A tryptophan on a helix, with acidic residues close by and a loop rich in glycine and proline beside it, gives this site its character. The protein is the chi subunit of DNA polymerase III from Alteromonas, and the binder is a minibinder of 83 residues. Nothing here was tested at the bench: the structures and every effect on binding are a model's predictions.

Target sequence: MNVSATFYQLDSDDLFEAVTPLVVECYRARQPLVLICKDKASAEAWDEHLWRQPNDAFIPHNLRGEGPANGTPVTITWPPVSETKAVAINLAGDVLPLQRPLKQVIDFVPTDDSGKQAARERYKQYQQAGCTMQFKQFSKEINNG

Starting binder sequence: SIKSVLFTLKGNNLTVEPPEGVKAASWEKDGIASAILRYKKRKLFLEIKPEGDTVIVKIFDKNGNELEKYIADRTFTVEISPN

A model of the two together, with the target as the first chain:
Amino acid sequence: MNVSATFYQLDSDDLFEAVTPLVVECYRARQPLVLICKDKASAEAWDEHLWRQPNDAFIPHNLRGEGPANGTPVTITWPPVSETKAVAINLAGDVLPLQRPLKQVIDFVPTDDSGKQAARERYKQYQQAGCTMQFKQFSKEINNG
Amino acid sequence: SIKSVLFTLKGNNLTVEPPEGVKAASWEKDGIASAILRYKKRKLFLEIKPEGDTVIVKIFDKNGNELEKYIADRTFTVEISPN
Repeated sequence: MNVSATFYQLDSDDLFEAVTPLVVECYRARQPLVLICKDKASAEAWDEHLWRQPNDAFIPHNLRGEGPANGTPVTITWPPVSETKAVAINLAGDVLPLQRPLKQVIDFVPTDDSGKQAARERYKQYQQAGCTMQFKQFSKEINNG
Repeated sequence: SIKSVLFTLKGNNLTVEPPEGVKAASWEKDGIASAILRYKKRKLFLEIKPEGDTVIVKIFDKNGNELEKYIADRTFTVEISPN
């Protein structure tokens, strides 16, 4: 098992701003992506968001329970998660099962203290499971570039 | 009102030209061209398979039910209603 886990330190709680560029990057790299939201309501909000953004490209996507049998390049779901793809963006706050075909987990460190502690615990669990760990900073100035 | 969406398949590359009010995206996987359309609350999913000089078009609703299947030229239109 050779899974990487990348944690992005956020400088705000605006997940649409931070995560949308990562979705675009995965799509343009032709990496199948699952976006795992906290709950069904947040997944529905992400579905609507991706119909509107980015303005200069529509990312084909589907909400769990919708779409063609073979899926789209970007599936939006919420726990419990029964499927994964090569890339998983984890917005659910739980450690993801490390099963094929998963190759990369993208996770986040929020700005509040309790969220930071929970993210540190997930970081440790991925590390103990043998993932290759990466840590990156996000900021509004950096994310604009 | 009903909108018409223009599609062109060149090789496996599907180009979609939605009119105002319709959002569309297309992609290709394993030799099959696919598309998703949205007009207001209506979502349609398409599979476009080359068949010689023509294409086989399949149209599905959001729940995966096949709504239509037909043969068309490689430049064709699909109608979508808002409901």

The tryptophan is Trp51 of the target. In the starting model, the binder's Lys23, Ile36 and Arg38 packed against it, and Arg38 also paired with the target's Glu48. Binder Lys43 formed salt bridges with target Asp47 and Glu66. Along the loops, binder Ala25 lay on Phe58 and Pro60, Trp27 on Pro60, Thr72 and Pro73, and Phe45 on Gly67 and Pro68. Binder Lys62 packed on Glu66 and shared a backbone hydrogen bond with Gly67. This design was the first parent sequence.

The first trial made the mutation Phe45Leu, on the binder's fifth strand. Its likely effect was that binding got weaker, so the parent sequence stayed as it was. Phe45 had packed on the target's Gly67 and Pro68, and Leu45 was modelled on the same two residues. The contacts therefore don't explain the loss.

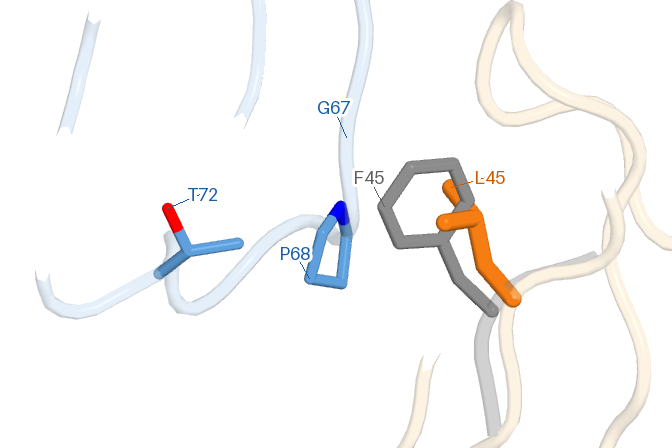
Close-up of Phe45Leu, with the old side chain in gray, the new one in orange and target residues Gly67, Pro68 and Thr72 in blue. Throughout, dashed lines are the polar contacts of just the one model drawn; the discussion ignores those that don't recur across predictions.

The next trial made the mutation Lys43Ala, on the same strand. The complex formed by the target and this variant was likely looser than with the parent sequence, which was kept. Lys43 had bridged Asp47 and Glu66; Ala43 packed on Trp51 instead. Binder Lys23 lost its packing on Trp51 and Lys62 its packing on Glu66, while Phe45 gained contact with Thr72 and Glu47 a hydrogen bond to Asn70. The lost charge pairing probably contributed, since alanine cannot replace it.

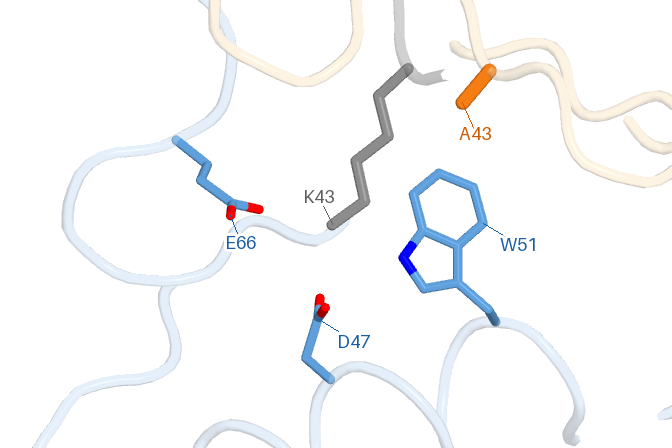
Close-up of Lys43Ala, with target residues Asp47, Trp51 and Glu66.

Then came Arg38Ile, on the fourth strand. With this mutation, the complex was predicted to form less readily, and the parent sequence was unchanged. Arg38 had packed on Trp51 and paired with Glu48. Ile38 still packed on Trp51 and added Phe58, but an uncharged side chain cannot pair with the glutamate, which may be the cost. Around it, Lys23 exchanged its packing on Trp51 for a hydrogen bond to that residue's backbone, Ile36 lost its packing on Trp51, and Lys62 came away from Glu66.

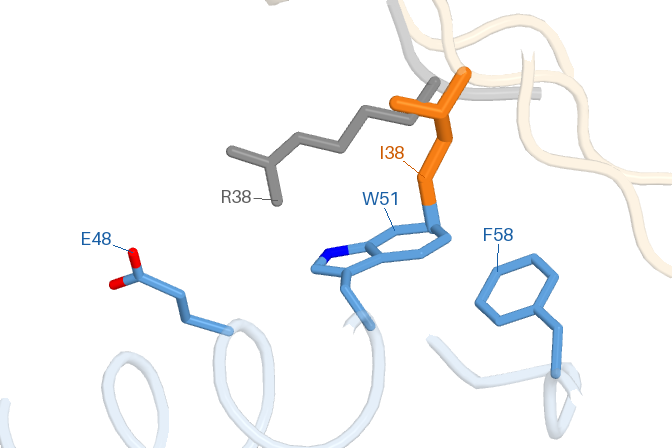
Close-up of Arg38Ile, with target residues Glu48, Trp51 and Phe58.

The following trial returned to position 43 with Lys43His. The likely effect was that binding got weaker, and the parent sequence was retained. The salt bridges to Asp47 and Glu66 disappeared, and His43 packed on Trp51, where Lys23 no longer did. Histidine is often uncharged near neutral pH, so it was probably a poor stand-in for lysine beside two acids.

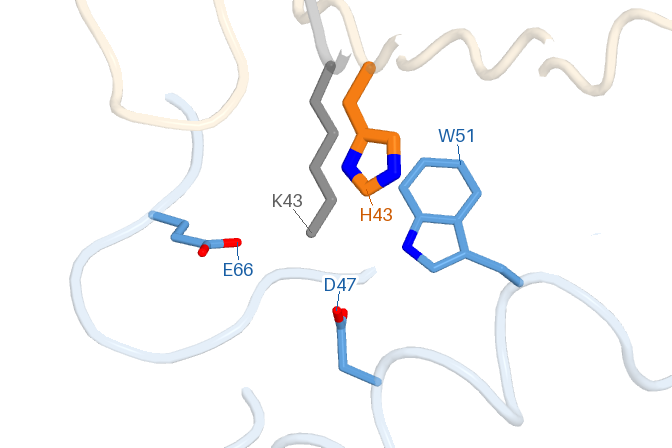
Close-up of Lys43His, with target residues Asp47, Trp51 and Glu66.

Position 45 was next, with Phe45Lys. The complex formed by the target and this variant was likely much looser than with the parent sequence, which stayed in place. The model could not settle on a reliable placement for the variant, so no new contacts can be read. What can be said is that a charged, flexible chain replaced an aromatic one that had packed on Gly67 and Pro68, and the charge may have been unwelcome there.

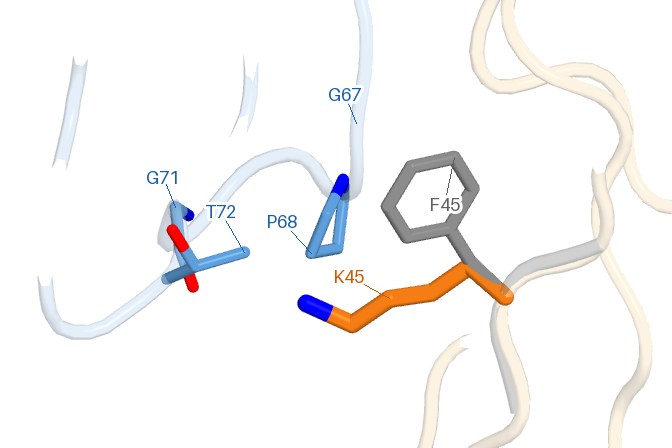
Close-up of Phe45Lys, laid onto the earlier design's pose, with target residues Gly67, Pro68, Gly71 and Thr72.

The next mutation was Ala25Tyr, on the third strand. The variant's complex with the target was expected to form far less readily, so Ala25 was kept. Alanine had packed on Phe58 and Pro60. Tyr25 kept both, added packing on Trp51 and a hydrogen bond to its backbone, and Phe45 gained contact with Glu66. More contacts came with a much poorer prediction; the likeliest reading is that the larger side chain crowded the interface.

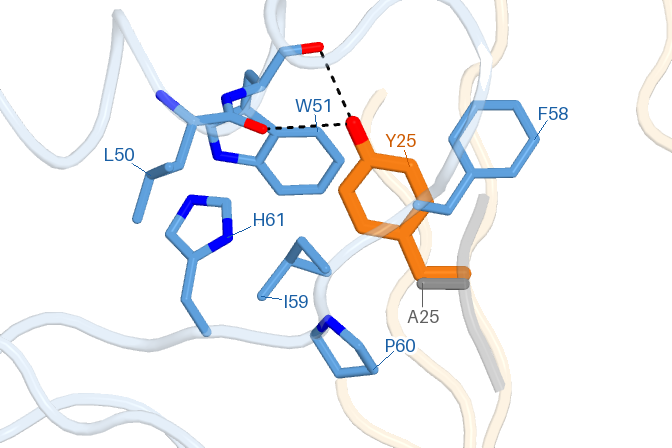
Close-up of Ala25Tyr, with target residues Leu50, Trp51, Phe58, Ile59, Pro60 and His61.

A further trial at position 45 made the mutation Phe45Ser. Its likely effect was that binding got neither stronger nor weaker, and the parent sequence was not replaced. Ser45 packed on Pro68 but no longer on Gly67, and Lys62 lost its packing on Glu66. Binder Trp27 gained packing on Pro68, which may have offset part of what the small side chain gave up.

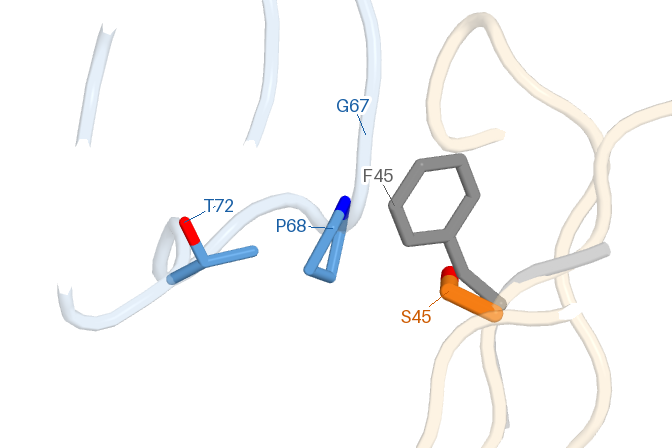
Close-up of Phe45Ser, with target residues Gly67, Pro68 and Thr72.

Leu37Lys followed, on the fourth strand. The complex with this variant was likely looser than with the parent sequence, which carried on. Leu37 had only a marginal contact with Trp51, and Lys37 had the same. The contacts don't account for the drop, though exchanging a greasy side chain for a charged one may have mattered in itself.

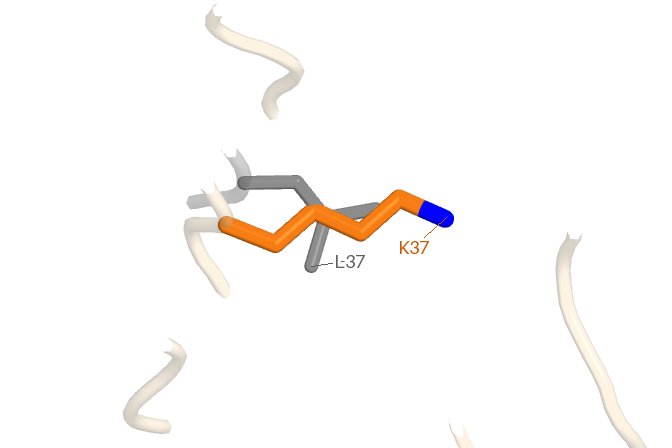
Close-up of Leu37Lys, where no target residue is close enough to be drawn.

The next trial made the mutation Pro82Asp, in a loop near the end of the chain. The variant's complex was predicted to form as readily as before, and the parent sequence was left alone. Neither Pro82 nor Asp82 had a lasting contact with the target, so little effect would be expected from this position.

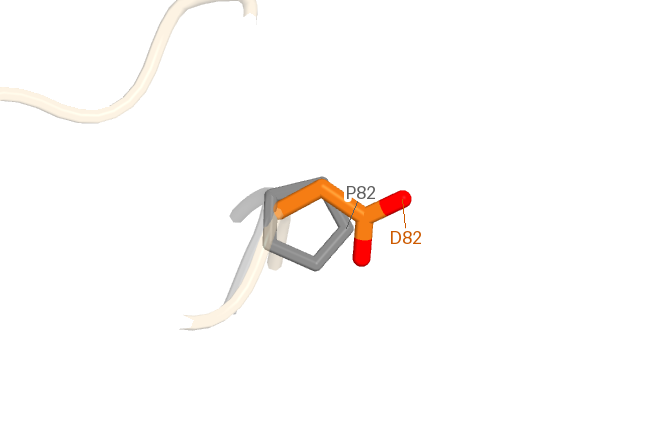
Close-up of Pro82Asp, where no target residue is close enough to be drawn.

Lys43Pro was then tried on the fifth strand. The likely effect was that binding got neither stronger nor weaker, and Lys43 remained in the parent sequence. The salt bridges to Asp47 and Glu66 were lost, Pro43 packed on Trp51, and Lys62 left Glu66. Unlike in the alanine and histidine variants, Lys23 kept its packing on Trp51, which may help explain why the lost charge pairing cost less here.

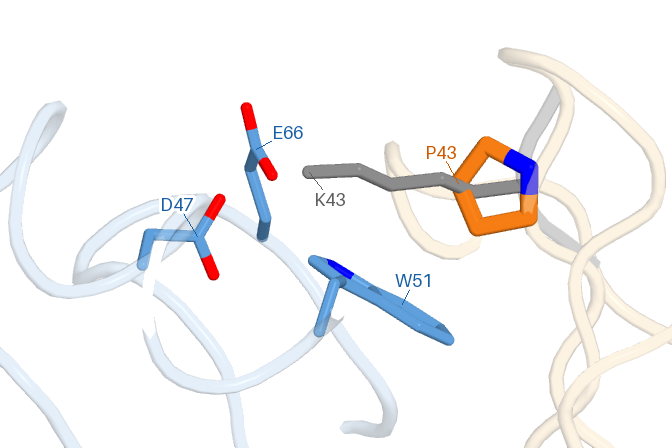
Close-up of Lys43Pro, with target residues Asp47, Trp51 and Glu66.

Phe45Ile came next. The complex formed by the target and this variant was likely looser than with the parent sequence, which was kept. Ile45 packed on Gly67 and Pro68 just as Phe45 had, so once more the listed contacts leave the result unexplained.

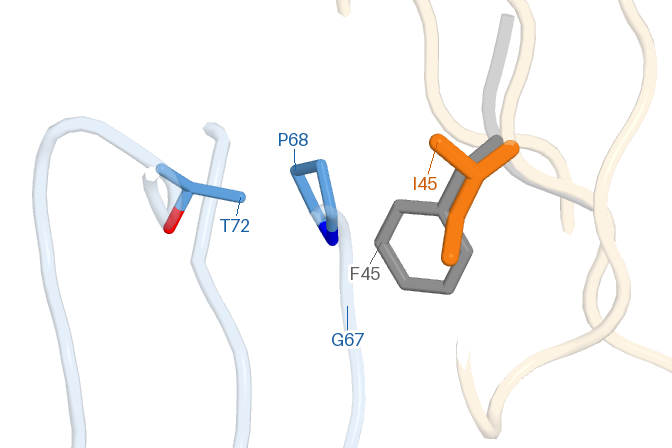
Close-up of Phe45Ile, with target residues Gly67, Pro68 and Thr72.

The next trial made the mutation Ala25Phe. The variant's complex was expected to form less readily, and Ala25 stayed. Phe25 reached Trp51, Phe58, Ile59, Pro60 and His61, and binder Phe45 gained contact with Glu66. Against that, Lys62 lost its backbone hydrogen bond with Gly67. As with tyrosine, the side chain's size was probably the difficulty.

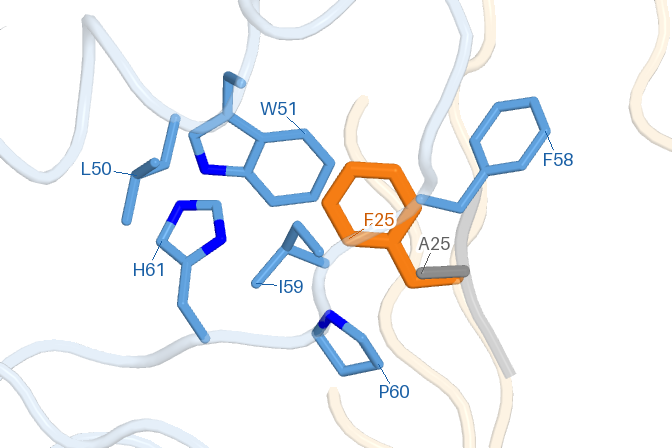
Close-up of Ala25Phe, with target residues Leu50, Trp51, Phe58, Ile59, Pro60 and His61.

Arg38Tyr followed on the fourth strand. Its likely effect was that binding got weaker, so Arg38 was retained. Tyr38 still packed on Trp51, and Lys23 gained a hydrogen bond to that residue's backbone, but the salt bridge with Glu48 was gone. As with isoleucine, an uncharged side chain could not replace it, which is a plausible reason for the loss.

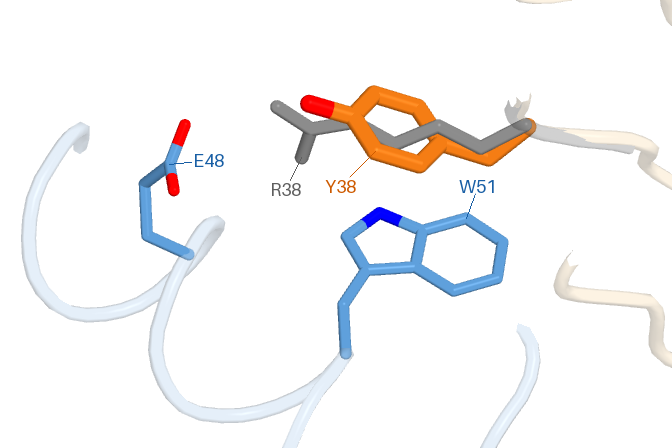
Close-up of Arg38Tyr, with target residues Glu48 and Trp51.

Another trial at position 25 made the mutation Ala25Gly. The complex formed by the target and this variant was likely tighter than with the parent sequence, and the mutation was carried forward. Gly25 made only marginal contact with Phe58 and Pro60, where alanine had packed. Having less bulk at this point probably helped, in keeping with the poorer predictions for phenylalanine and tyrosine.

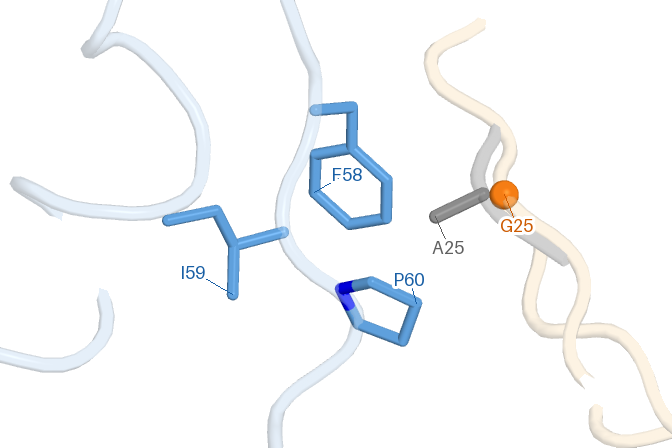
Close-up of Ala25Gly, with target residues Phe58, Ile59 and Pro60.

With Gly25 now in the parent sequence, the next mutation was Leu37Phe. The variant's complex was predicted to form more readily, so Phe37 was carried forward too. Its contact with Trp51 was as marginal as that of Leu37, so the contacts don't explain the gain. A larger hydrophobic side chain may simply be better tolerated here than a charged one.

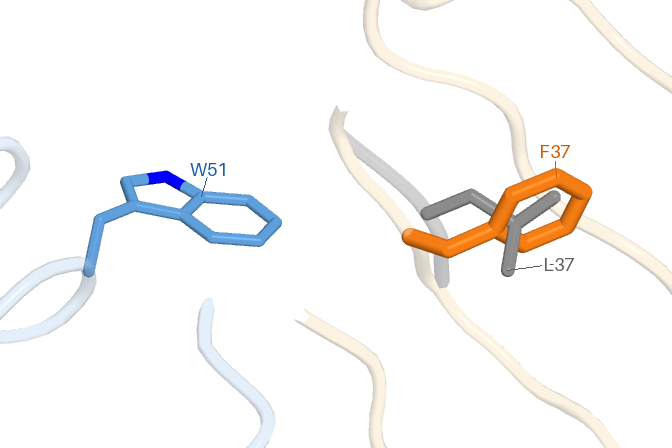
Close-up of Leu37Phe, with target residue Trp51.

Ser26Trp was then tried on the third strand, in the parent sequence carrying Gly25 and Phe37. The likely effect was that binding got weaker, and Ser26 was kept. Serine had lain at the margin of Tyr27 and Pro60. In the variant, the backbone of Trp26 formed a hydrogen bond to Tyr27, yet this did not offset the loss, perhaps because the side chain was too bulky.

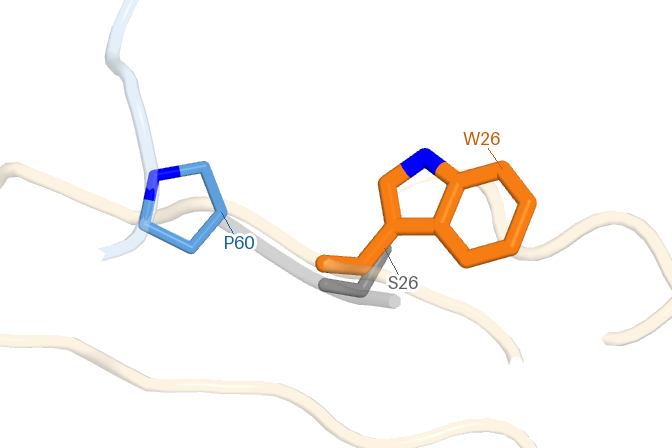
Close-up of Ser26Trp, with target residue Pro60.

The best design was therefore the starting binder with Ala25Gly and Leu37Phe, predicted to bind far better than the start.

Final binder sequence: SIKSVLFTLKGNNLTVEPPEGVKAGSWEKDGIASAIFRYKKRKLFLEIKPEGDTVIVKIFDKNGNELEKYIADRTFTVEISPN

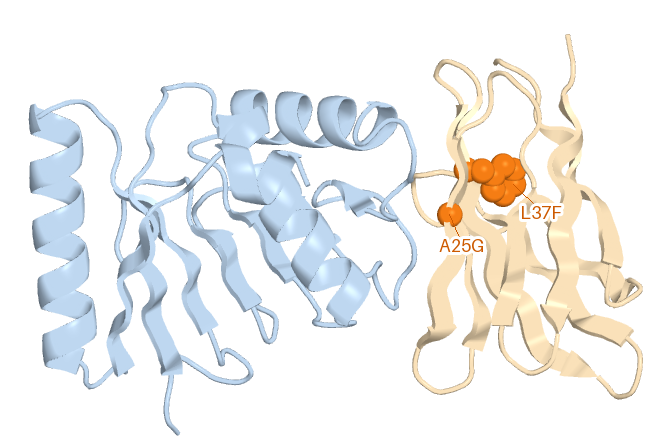
The whole final complex, with the target in pale blue, the binder in pale orange and the side chains that differ from the start as orange spheres.

In its confidently modelled interface, Lys23, Ile36, Arg38 and Lys43 gathered on Trp51, with Arg38 still paired to Glu48 and Lys43 to Asp47 and Glu66. Trp27 and Phe45 covered the glycine- and proline-rich loop, and Lys62 held its backbone hydrogen bond with Gly67.

For this target, the predictions favor a positive charge at position 38 that can pack on Trp51 and reach Glu48; both uncharged replacements did worse. At position 43, lysine suits the acidic pair, and proline was predicted to do as well, but alanine and histidine were not. Position 45 accepted phenylalanine or serine; leucine and isoleucine were poorer, and lysine is the one to avoid most. Position 25 wants the least bulk, with glycine best and aromatic rings harmful. Position 37 favored phenylalanine, although that was judged only alongside Gly25, and lysine did poorly there in the earlier background. Tryptophan at position 26 is best avoided, while position 82 seems to matter little. Lys23, Trp27, Ile36 and Lys62 also line the interface, but none was varied, so their importance is inferred from contacts alone. The broader caution is that extra contacts did not guarantee a better prediction: fit and charge appeared to matter as well.